# Side-chain swaps in a minibinder for a MarR-type protein

The target is an HTH marR-type domain-containing protein, from a family of helix-turn-helix transcription regulators.

Target sequence: MSEHEAITVGGGPEQVGLSFLTAAYGVREEVDRSMLSAAGLSLSRTKVLQVLAARGALHQAQLADALGQAPRSVTQMVAGLERIGLVARAEDADDRRRKTVSLTDQGRTTLAAAEQAGTHTLRRLFGSLDSQQLTSLRALLAHLDAALER

Starting binder, 76 residues: AREQLLEVRANIDERDPRDSAYALRRVLRDGGRENDRIVMAYVGFYDAVEINEDAPDEELRAIGRSAIEDALGRLQ

Predicted starting complex, target first:
């Protein structure tokens, strides 16, 4: 990651927004790369396991809703995760039209490794900021979150 | 930035689509005022690769080529 000081530019808020978007995607890319290297899990697959760890077994439709993803995409991700033993699918005994997805023991172990890698990466990327810088960044991000809710 | 986009395009058929998306971000670090088009190409390609990682590589490469061509066409 660049340690260069901020460059003053003549552009308006849209140029700052493009820089923010680029940096955010760069952080996402670094986390994704770290999780793949440490646990063999992409960020997207890690999110699937995180939802299951937090909520327990879910029907695939509930999982798609929680992830904000198209049902077809979630079905394909679940199939991939099942093939490598990280989740299991079962028909609901009371509703055979629905399949539940649950985290396996191997899935829990792999998720823990991916989360540790992600946390380590974020500490590395943001660890050069002092507490005042982190506080200012947090406030700016909260302002943006509020603007997005309007 | 044009030369670096051409390099990414030249290697896209030989490279893992994820690595091609990573290479596209490096072009952004060297870009100037043309960054907005390169940003959109990068964002779109990386999202496709990351969200659709189980899609065939050639499908993802086609998305990357289209994004790069759009960026190149708008640079001049």
């Amino acid at each position: 990651m660049s340690e260069h000081e901020a460059i003053t530019v003549g552009g308006g808020p849209e140029q700052v927004g493009l820089s923010f978007l680029t940096a955010a995607y760069g952080v996402r890319e670094e986390v994704d790369r770290s999780m793949l290297s440490a646990a063999g899990l992409s960020l997207s697959r890690t999110k699937v396991l995180q939802v299951l760890a937090a909520r327990g077994a879910l029907h695939q439709a509930q999982l798609a809703d929680a992830l904000g993803q198209a049902p077809r995409s979630v079905t394909q991700m679940v199939a991939g995760l099942e093939r490598i033993g990280l989740v299991a699918r079962a028909e609901d005994a009371d509703d055979r039209r629905r399949k539940t997805v649950s985290l396996t023991d191997q899935g829990r172990t792999t998720l823990a490794a991916a989360e540790q890698a992600g946390t380590h990466t974020l500490r590395r990327l943001f660890g050069s900021l002092d507490s005042q810088q982190l506080t200012s960044l947090r406030a700016l991000l909260a302002h943006l979150d509020a603007a997005l809710e309007r | 930035a044009r030369e670096q986009l051409l390099e990414v395009r030249a290697n896209i058929d030989e490279r893992d689509p994820r690595d091609s998306a990573y290479a596209l971000r490096r072009v952004l670090r060297d870009g100037g005022r043309e960054n907005d088009r390169i940003v959109m190409a990068y964002v779109g390609f990386y999202d496709a690769v990351e969200i659709n990682e189980d899609a065939p590589d050639e499908e993802l490469r086609a998305i990357g080529r289209s994004a790069i061509e759009d960026a190149l066409g708008r640079l001049q």

The site is mostly helical. It offers nonpolar surface at target Leu18, Leu21 and Tyr25, a charged stretch at Arg28, Glu29 and Asp32, and a polar patch at Ser42, Ser44 and Arg45. The binder meets it mainly through its second and third helices and the loop that follows.

No binder here has been made or tested; every structure and outcome is computed. Each step applies a few swaps to the incumbent, the best design so far. Swapped residues always belong to the binder.

## Step 1: Tyr42 to Phe, Glu53 to Met

The model suggests that these swaps leave affinity far lower than before, and the starting design stays. The variant has no dependable placement, so only the old contacts offer clues. Tyr42, in helix 3, hydrogen-bonds to target Glu29 and the Tyr25 backbone, while loop residue Glu53 bonds to target Ser42 and forms a salt bridge with Arg45. Phe lacks the hydroxyl and Met the charge, so either loss could matter.

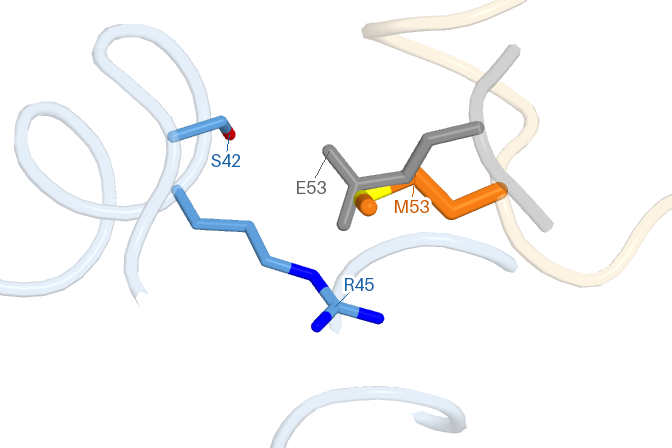
Glu53 to Met near target Ser42 and Arg45, with the old side chain gray, the new one orange and target residues blue. In every panel, a dashed line is a polar contact in that particular model; the text counts only contacts that most of the models share.

## Step 2: Arg25 to Gly, Tyr42 to Arg, Tyr46 to Trp

This trio is worth a look, because it improves predicted binding and becomes the incumbent. Gly25 gives up helix 2's Arg25 salt bridge to target Glu29, but Arg42 makes one from helix 3, also bonding to the target's Thr22 backbone and resting against Tyr25. Trp46 trades a hydrogen bond to target Asp32 for a broad ring lying over Tyr25, Glu29 and Asp32. The relocated charge and larger ring plausibly help, though their effects cannot be separated.

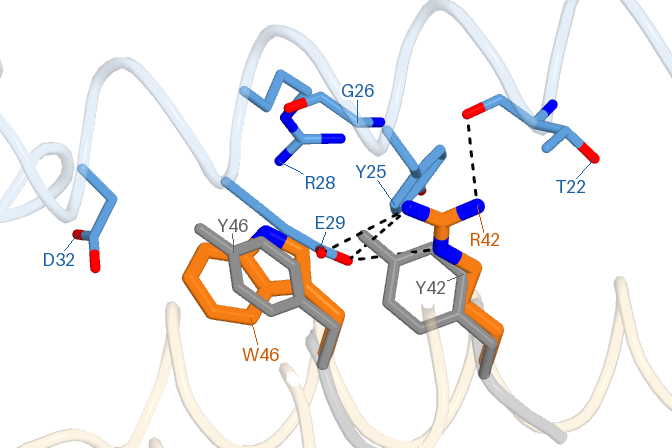
Tyr46 to Trp and Tyr42 to Arg, with target Thr22, Tyr25, Arg28, Glu29 and Asp32.

## Step 3: Asp36 to Ala, Val43 to Ile, Ile51 to Glu

With these helix 3 swaps in place, the target is predicted to be engaged far worse than by the incumbent, and they are dropped. Asp36 had leaned on target Leu18 and Val43 on Tyr25, while Ile51 only grazed Ser73 and Met77. The model cannot place the variant reliably, and these modest contacts do not explain so large a loss.

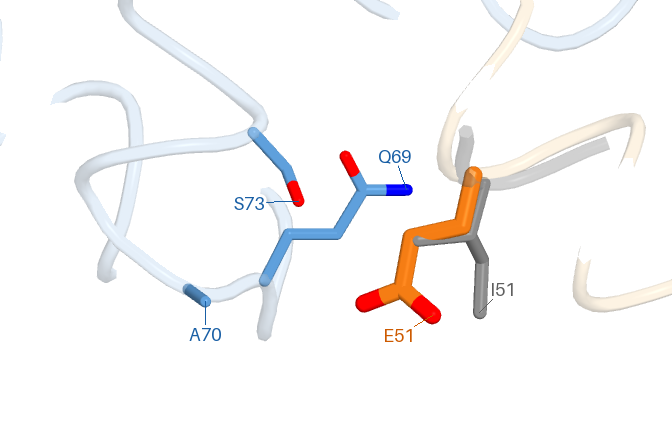
Ile51 to Glu beside target Gln69, Ala70 and Ser73.

## Step 4: Glu34 to Arg, Trp46 to Tyr, Ile51 to Ala

Modelled affinity ends up much lower than before, with no trustworthy pose, so the incumbent stands. Loop residue Glu34 had hydrogen-bonded to target Gln15 and Thr22 and touched Leu18 and Ser19. Arg reverses its charge, Tyr46 shrinks the ring over target Tyr25, and Ala51 trims a marginal contact. Since Tyr46 served in the starting design, it seems unlikely to be the whole cause.

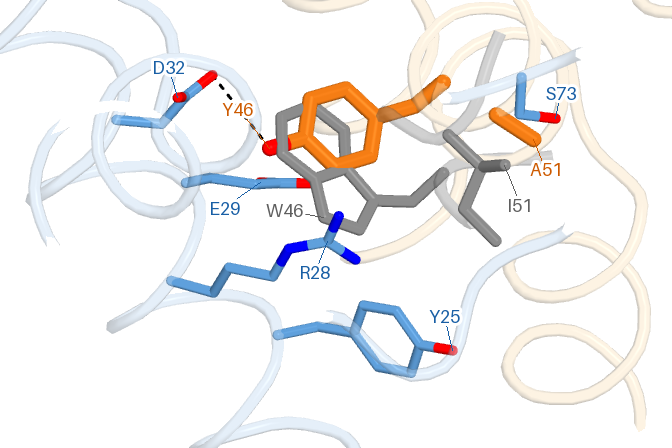
Trp46 to Tyr and Ile51 to Ala, with target Tyr25, Arg28, Glu29, Asp32 and Ser73.

## Step 5: Val43 to Ile, Gly44 to Ile

This pair deserves attention because it strengthens computed binding, and both swaps carry forward. Ile43 sits against target Tyr25 as Val did, position 44 makes no lasting contact either way, and binder Val39 loses touch with target Leu21. The contacts do not account for the gain. Replacing flexible Gly might steady helix 3, but that is an inference.

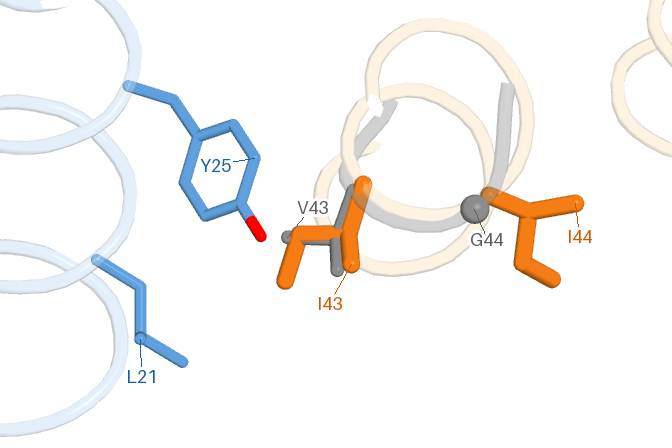
Val43 to Ile and Gly44 to Ile, with target Leu21 and Tyr25.

## Step 6: Leu28 to Ala, Ile51 to Glu

With these two swaps, the model has the target engaged better than by the incumbent, and the variant takes over. Ala28, in helix 2, only brushes target Thr22, and Glu51 skims Gln69 and Ser73. The clearer change is in a binder loop: Arg33 gains hydrogen bonds to target Ser19 and Thr22, while Glu34 loses its hold on Gln15, Leu18 and Thr22. The benefit may therefore be indirect.

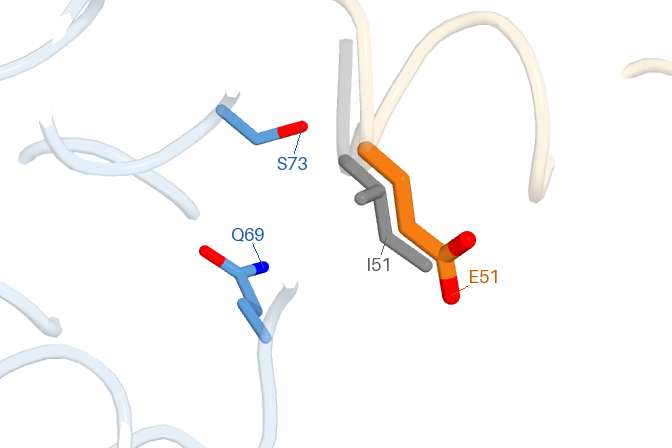
Ile51 to Glu near target Gln69 and Ser73.

## Step 7: Arg33 to His, Glu51 to Asn, Glu53 to Arg

The model suggests that these swaps leave affinity far below the incumbent's, and none is kept. No convincing complex emerges. His33 may be too short to reproduce Arg's contacts with target Ser19 and Thr22, and Arg53 would put a positive charge where Glu paired with target Arg45. Asn51 alters only a glancing contact, making the other two likelier suspects.

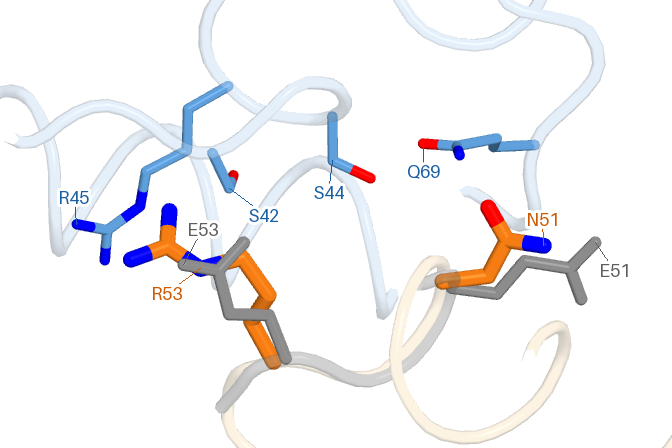
Glu53 to Arg and Glu51 to Asn, overlaid on the earlier design's pose, with target Ser42, Ser44, Arg45 and Gln69.

## Step 8: Asp36 to Ala, Ala55 to Ser

These swaps are instructive because they hardly move predicted binding; the incumbent stays. Ala36 still meets target Leu18, suggesting that this contact needs no carboxylate, and loop position 55 makes no persistent contact as Ala or Ser. This variant contains all three swaps from step 3, so their effect apparently depends on the rest of the binder.

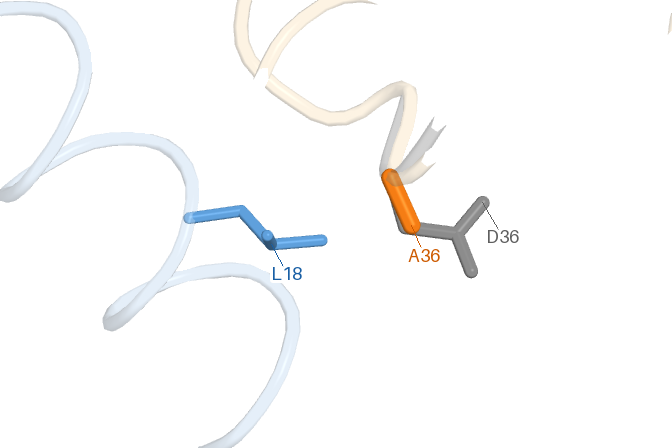
Asp36 to Ala against target Leu18.

## Step 9: Gly25 to His, Ile43 to Leu

With this pair in place, predicted engagement is far worse than the incumbent's, and the variant, which has no reliable pose, is discarded. Gly25 had barely reached target Glu29, while Ile43 nestled against Leu21 and Tyr25. His adds bulk near the binder's Arg42 and Trp46 contacts, and Leu moves the side chain's branch point. Either could disturb the fit.

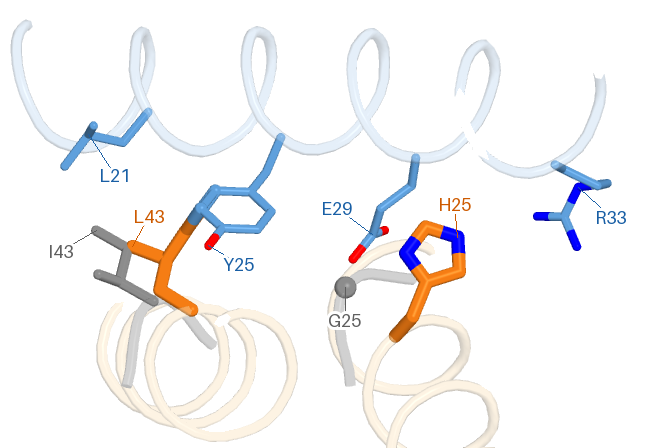
Ile43 to Leu and Gly25 to His, with target Leu21, Tyr25, Glu29 and Arg33.

## Step 10: Asp30 to Asn, Met40 to Phe, Glu50 to Asp

The model puts affinity higher than before, and this becomes the incumbent. In helix 3, Phe40 reaches target Leu18, which Met did not steadily touch. The shorter Asp50 keeps the salt bridge to target Arg28 and adds a hydrogen bond to Ser44, although it loses Lys47 and sits near the like-charged Asp32. Asn30 makes no regular contact. The added nonpolar contact and hydrogen bond are both reasonable explanations.

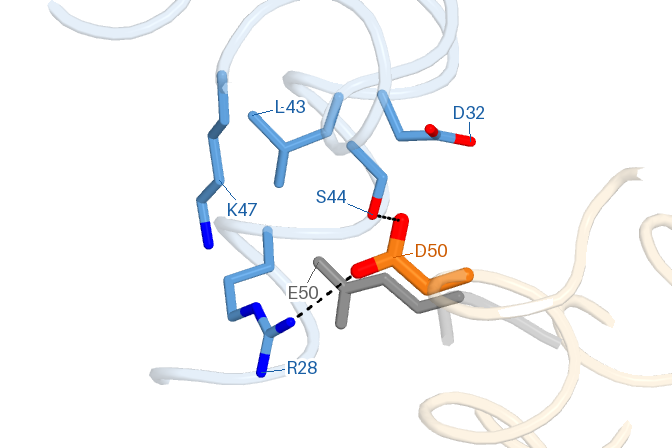
Glu50 to Asp among target Arg28, Asp32, Leu43, Ser44 and Lys47.

## Step 11: Glu14 to Ser, Ala55 to Ser, Gly73 to Ala

This set merits a look because it leaves computed binding about the same, and it is not adopted. Positions 14, in helix 1, and 73, in a loop, stay out of the interface. Ser55 gains a hydrogen bond to target Gln76, but such a bond at the rim may be worth little more than the bonds to water it replaces.

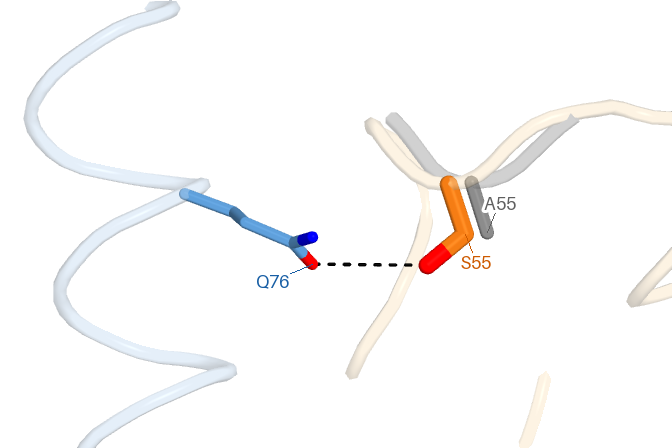
Ala55 to Ser beside target Gln76.

## Step 12: Asp36 to Val, Ile43 to Leu

With these swaps, the target is expected to be held less well than by the incumbent, which remains. Val36 still touches target Leu18, but Leu43 keeps only Tyr25 and loses Leu21. Binder Phe40 also slips off Leu18, and binder Arg33 loses a bond to the Ser19 backbone. Both variants carrying Leu43 have fallen behind, hinting that Ile's shape fits better, though neither tests it alone.

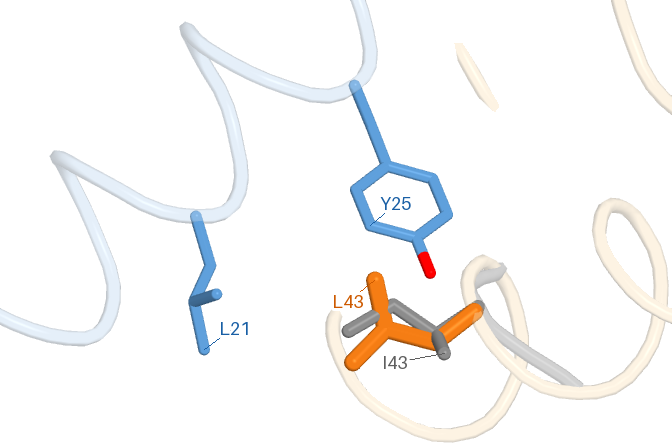
Ile43 to Leu, with target Leu21 and Tyr25.

## Step 13: Asp16 to Ser, Asp36 to Ala, Ser66 to Arg

The model suggests that these swaps leave affinity roughly where it was, so the incumbent holds. Loop position 16 and helix 4 position 66 have no stable target contact before or after. Ala36 again preserves the contact with target Leu18, and binder Val39's loss of target Leu21 carries no evident cost.

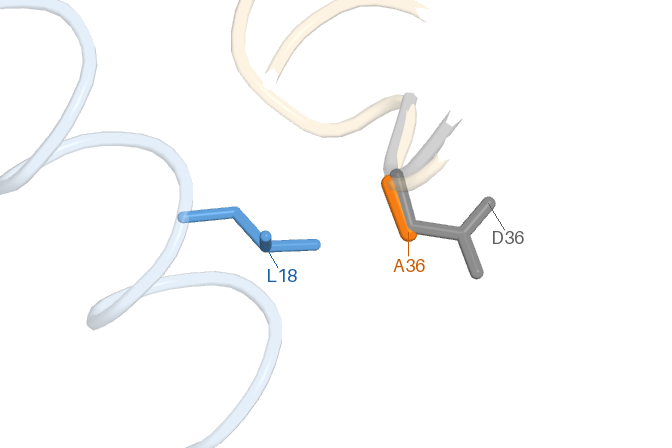
Asp36 to Ala next to target Leu18.

## Step 14: Tyr22 to Leu, Ala28 to Ser, Arg29 to Val

These helix 2 swaps are informative because they impair predicted binding, and they are set aside. Leu22 still meets target Glu29 but loses Tyr's hydrogen bond to Asp32 and its contact with target Arg33. Val29 gives up a salt bridge to target Glu29 and, like Ser28, merely grazes Thr22. Removing two polar partners from the target's acidic stretch probably contributes.

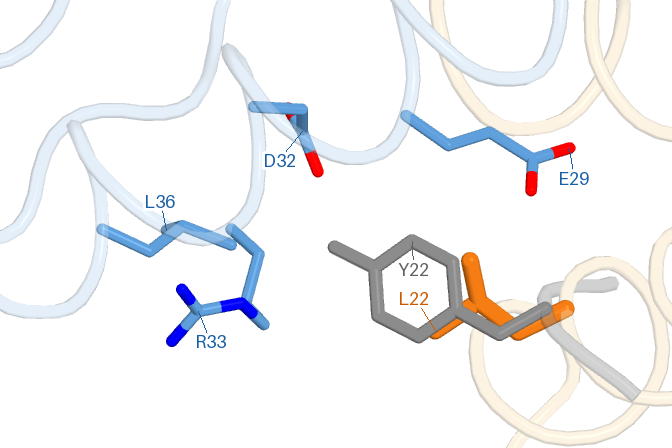
Tyr22 to Leu, with target Glu29, Asp32, Arg33 and Leu36.

## Step 15: Arg29 to Ile, Glu53 to Arg

With both in place, modelled engagement is far worse than the incumbent's, and neither is retained. The binder finds no settled position. Ile29 cannot keep the salt bridge to target Glu29, and Arg53 would face target Arg45 with a like charge. Every variant replacing Glu53 has fared very poorly, although always alongside other swaps.

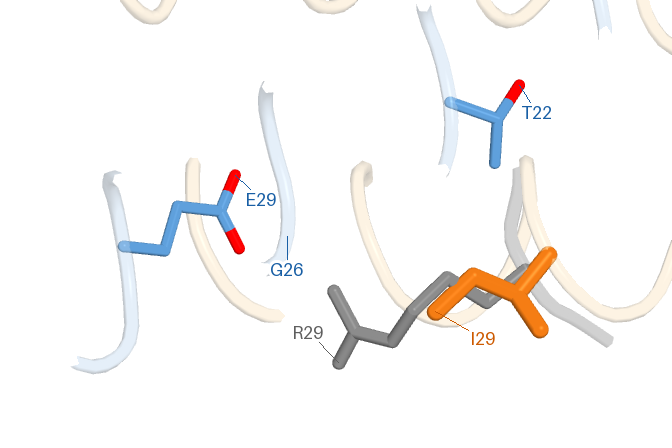
Arg29 to Ile, overlaid on the earlier design's pose, with target Thr22, Gly26 and Glu29.

## Step 16: Asp16 to Ser, Ala55 to Ser

Predicted affinity stays about where it was, and the incumbent is unchanged. Ser16 makes no lasting contact, while Ser55 only brushes target Arg72 and Gln76, without the hydrogen bond seen in step 11. Both loop positions appear tolerant of Ser.

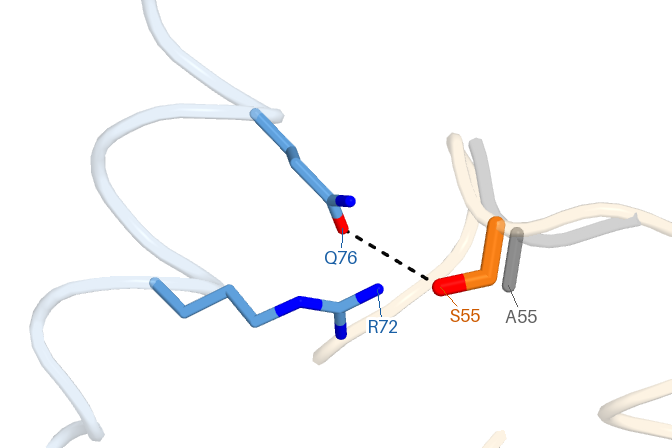
Ala55 to Ser near target Arg72 and Gln76.

## The final design

The best design is the one from step 10, which also carries the swaps from steps 2, 5 and 6. It is predicted to bind far better than the start, with a confidently modelled interface.

Final sequence: AREQLLEVRANIDERDPRDSAYALGRVARNGGRENDRIVFARIIFWDAVDENEDAPDEELRAIGRSAIEDALGRLQ

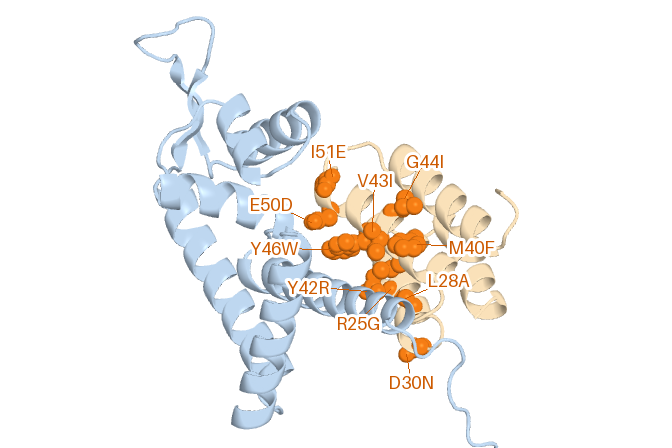
The final complex, with the target pale blue, the binder pale orange and side chains that differ from the start as orange spheres.

## What this target wants from a binder

The predictions favor a nonpolar face on helix 3: Val39, Phe40 and Ile43 against target Leu18 and Leu21, with Ile43 and a broad Trp46 ring against Tyr25.

Around that face, they favor complementary charge. Binder Arg29 and Arg42 pair with target Glu29, while Arg18 and Tyr22 bond to Asp32. Binder Asp47 and Asp50 pair with target Arg28, and Glu53 and Asp54 with Arg45. Binder Arg33 adds hydrogen bonds to target Ser19 and Thr22.

The predictions argue against removing the acid at binder position 53, putting nonpolar residues at 29, or using Leu at 43, though each was tried only in combination. Ala at 36 and Ser at 16 or 55 look tolerable in the later designs, but bring no computed gain.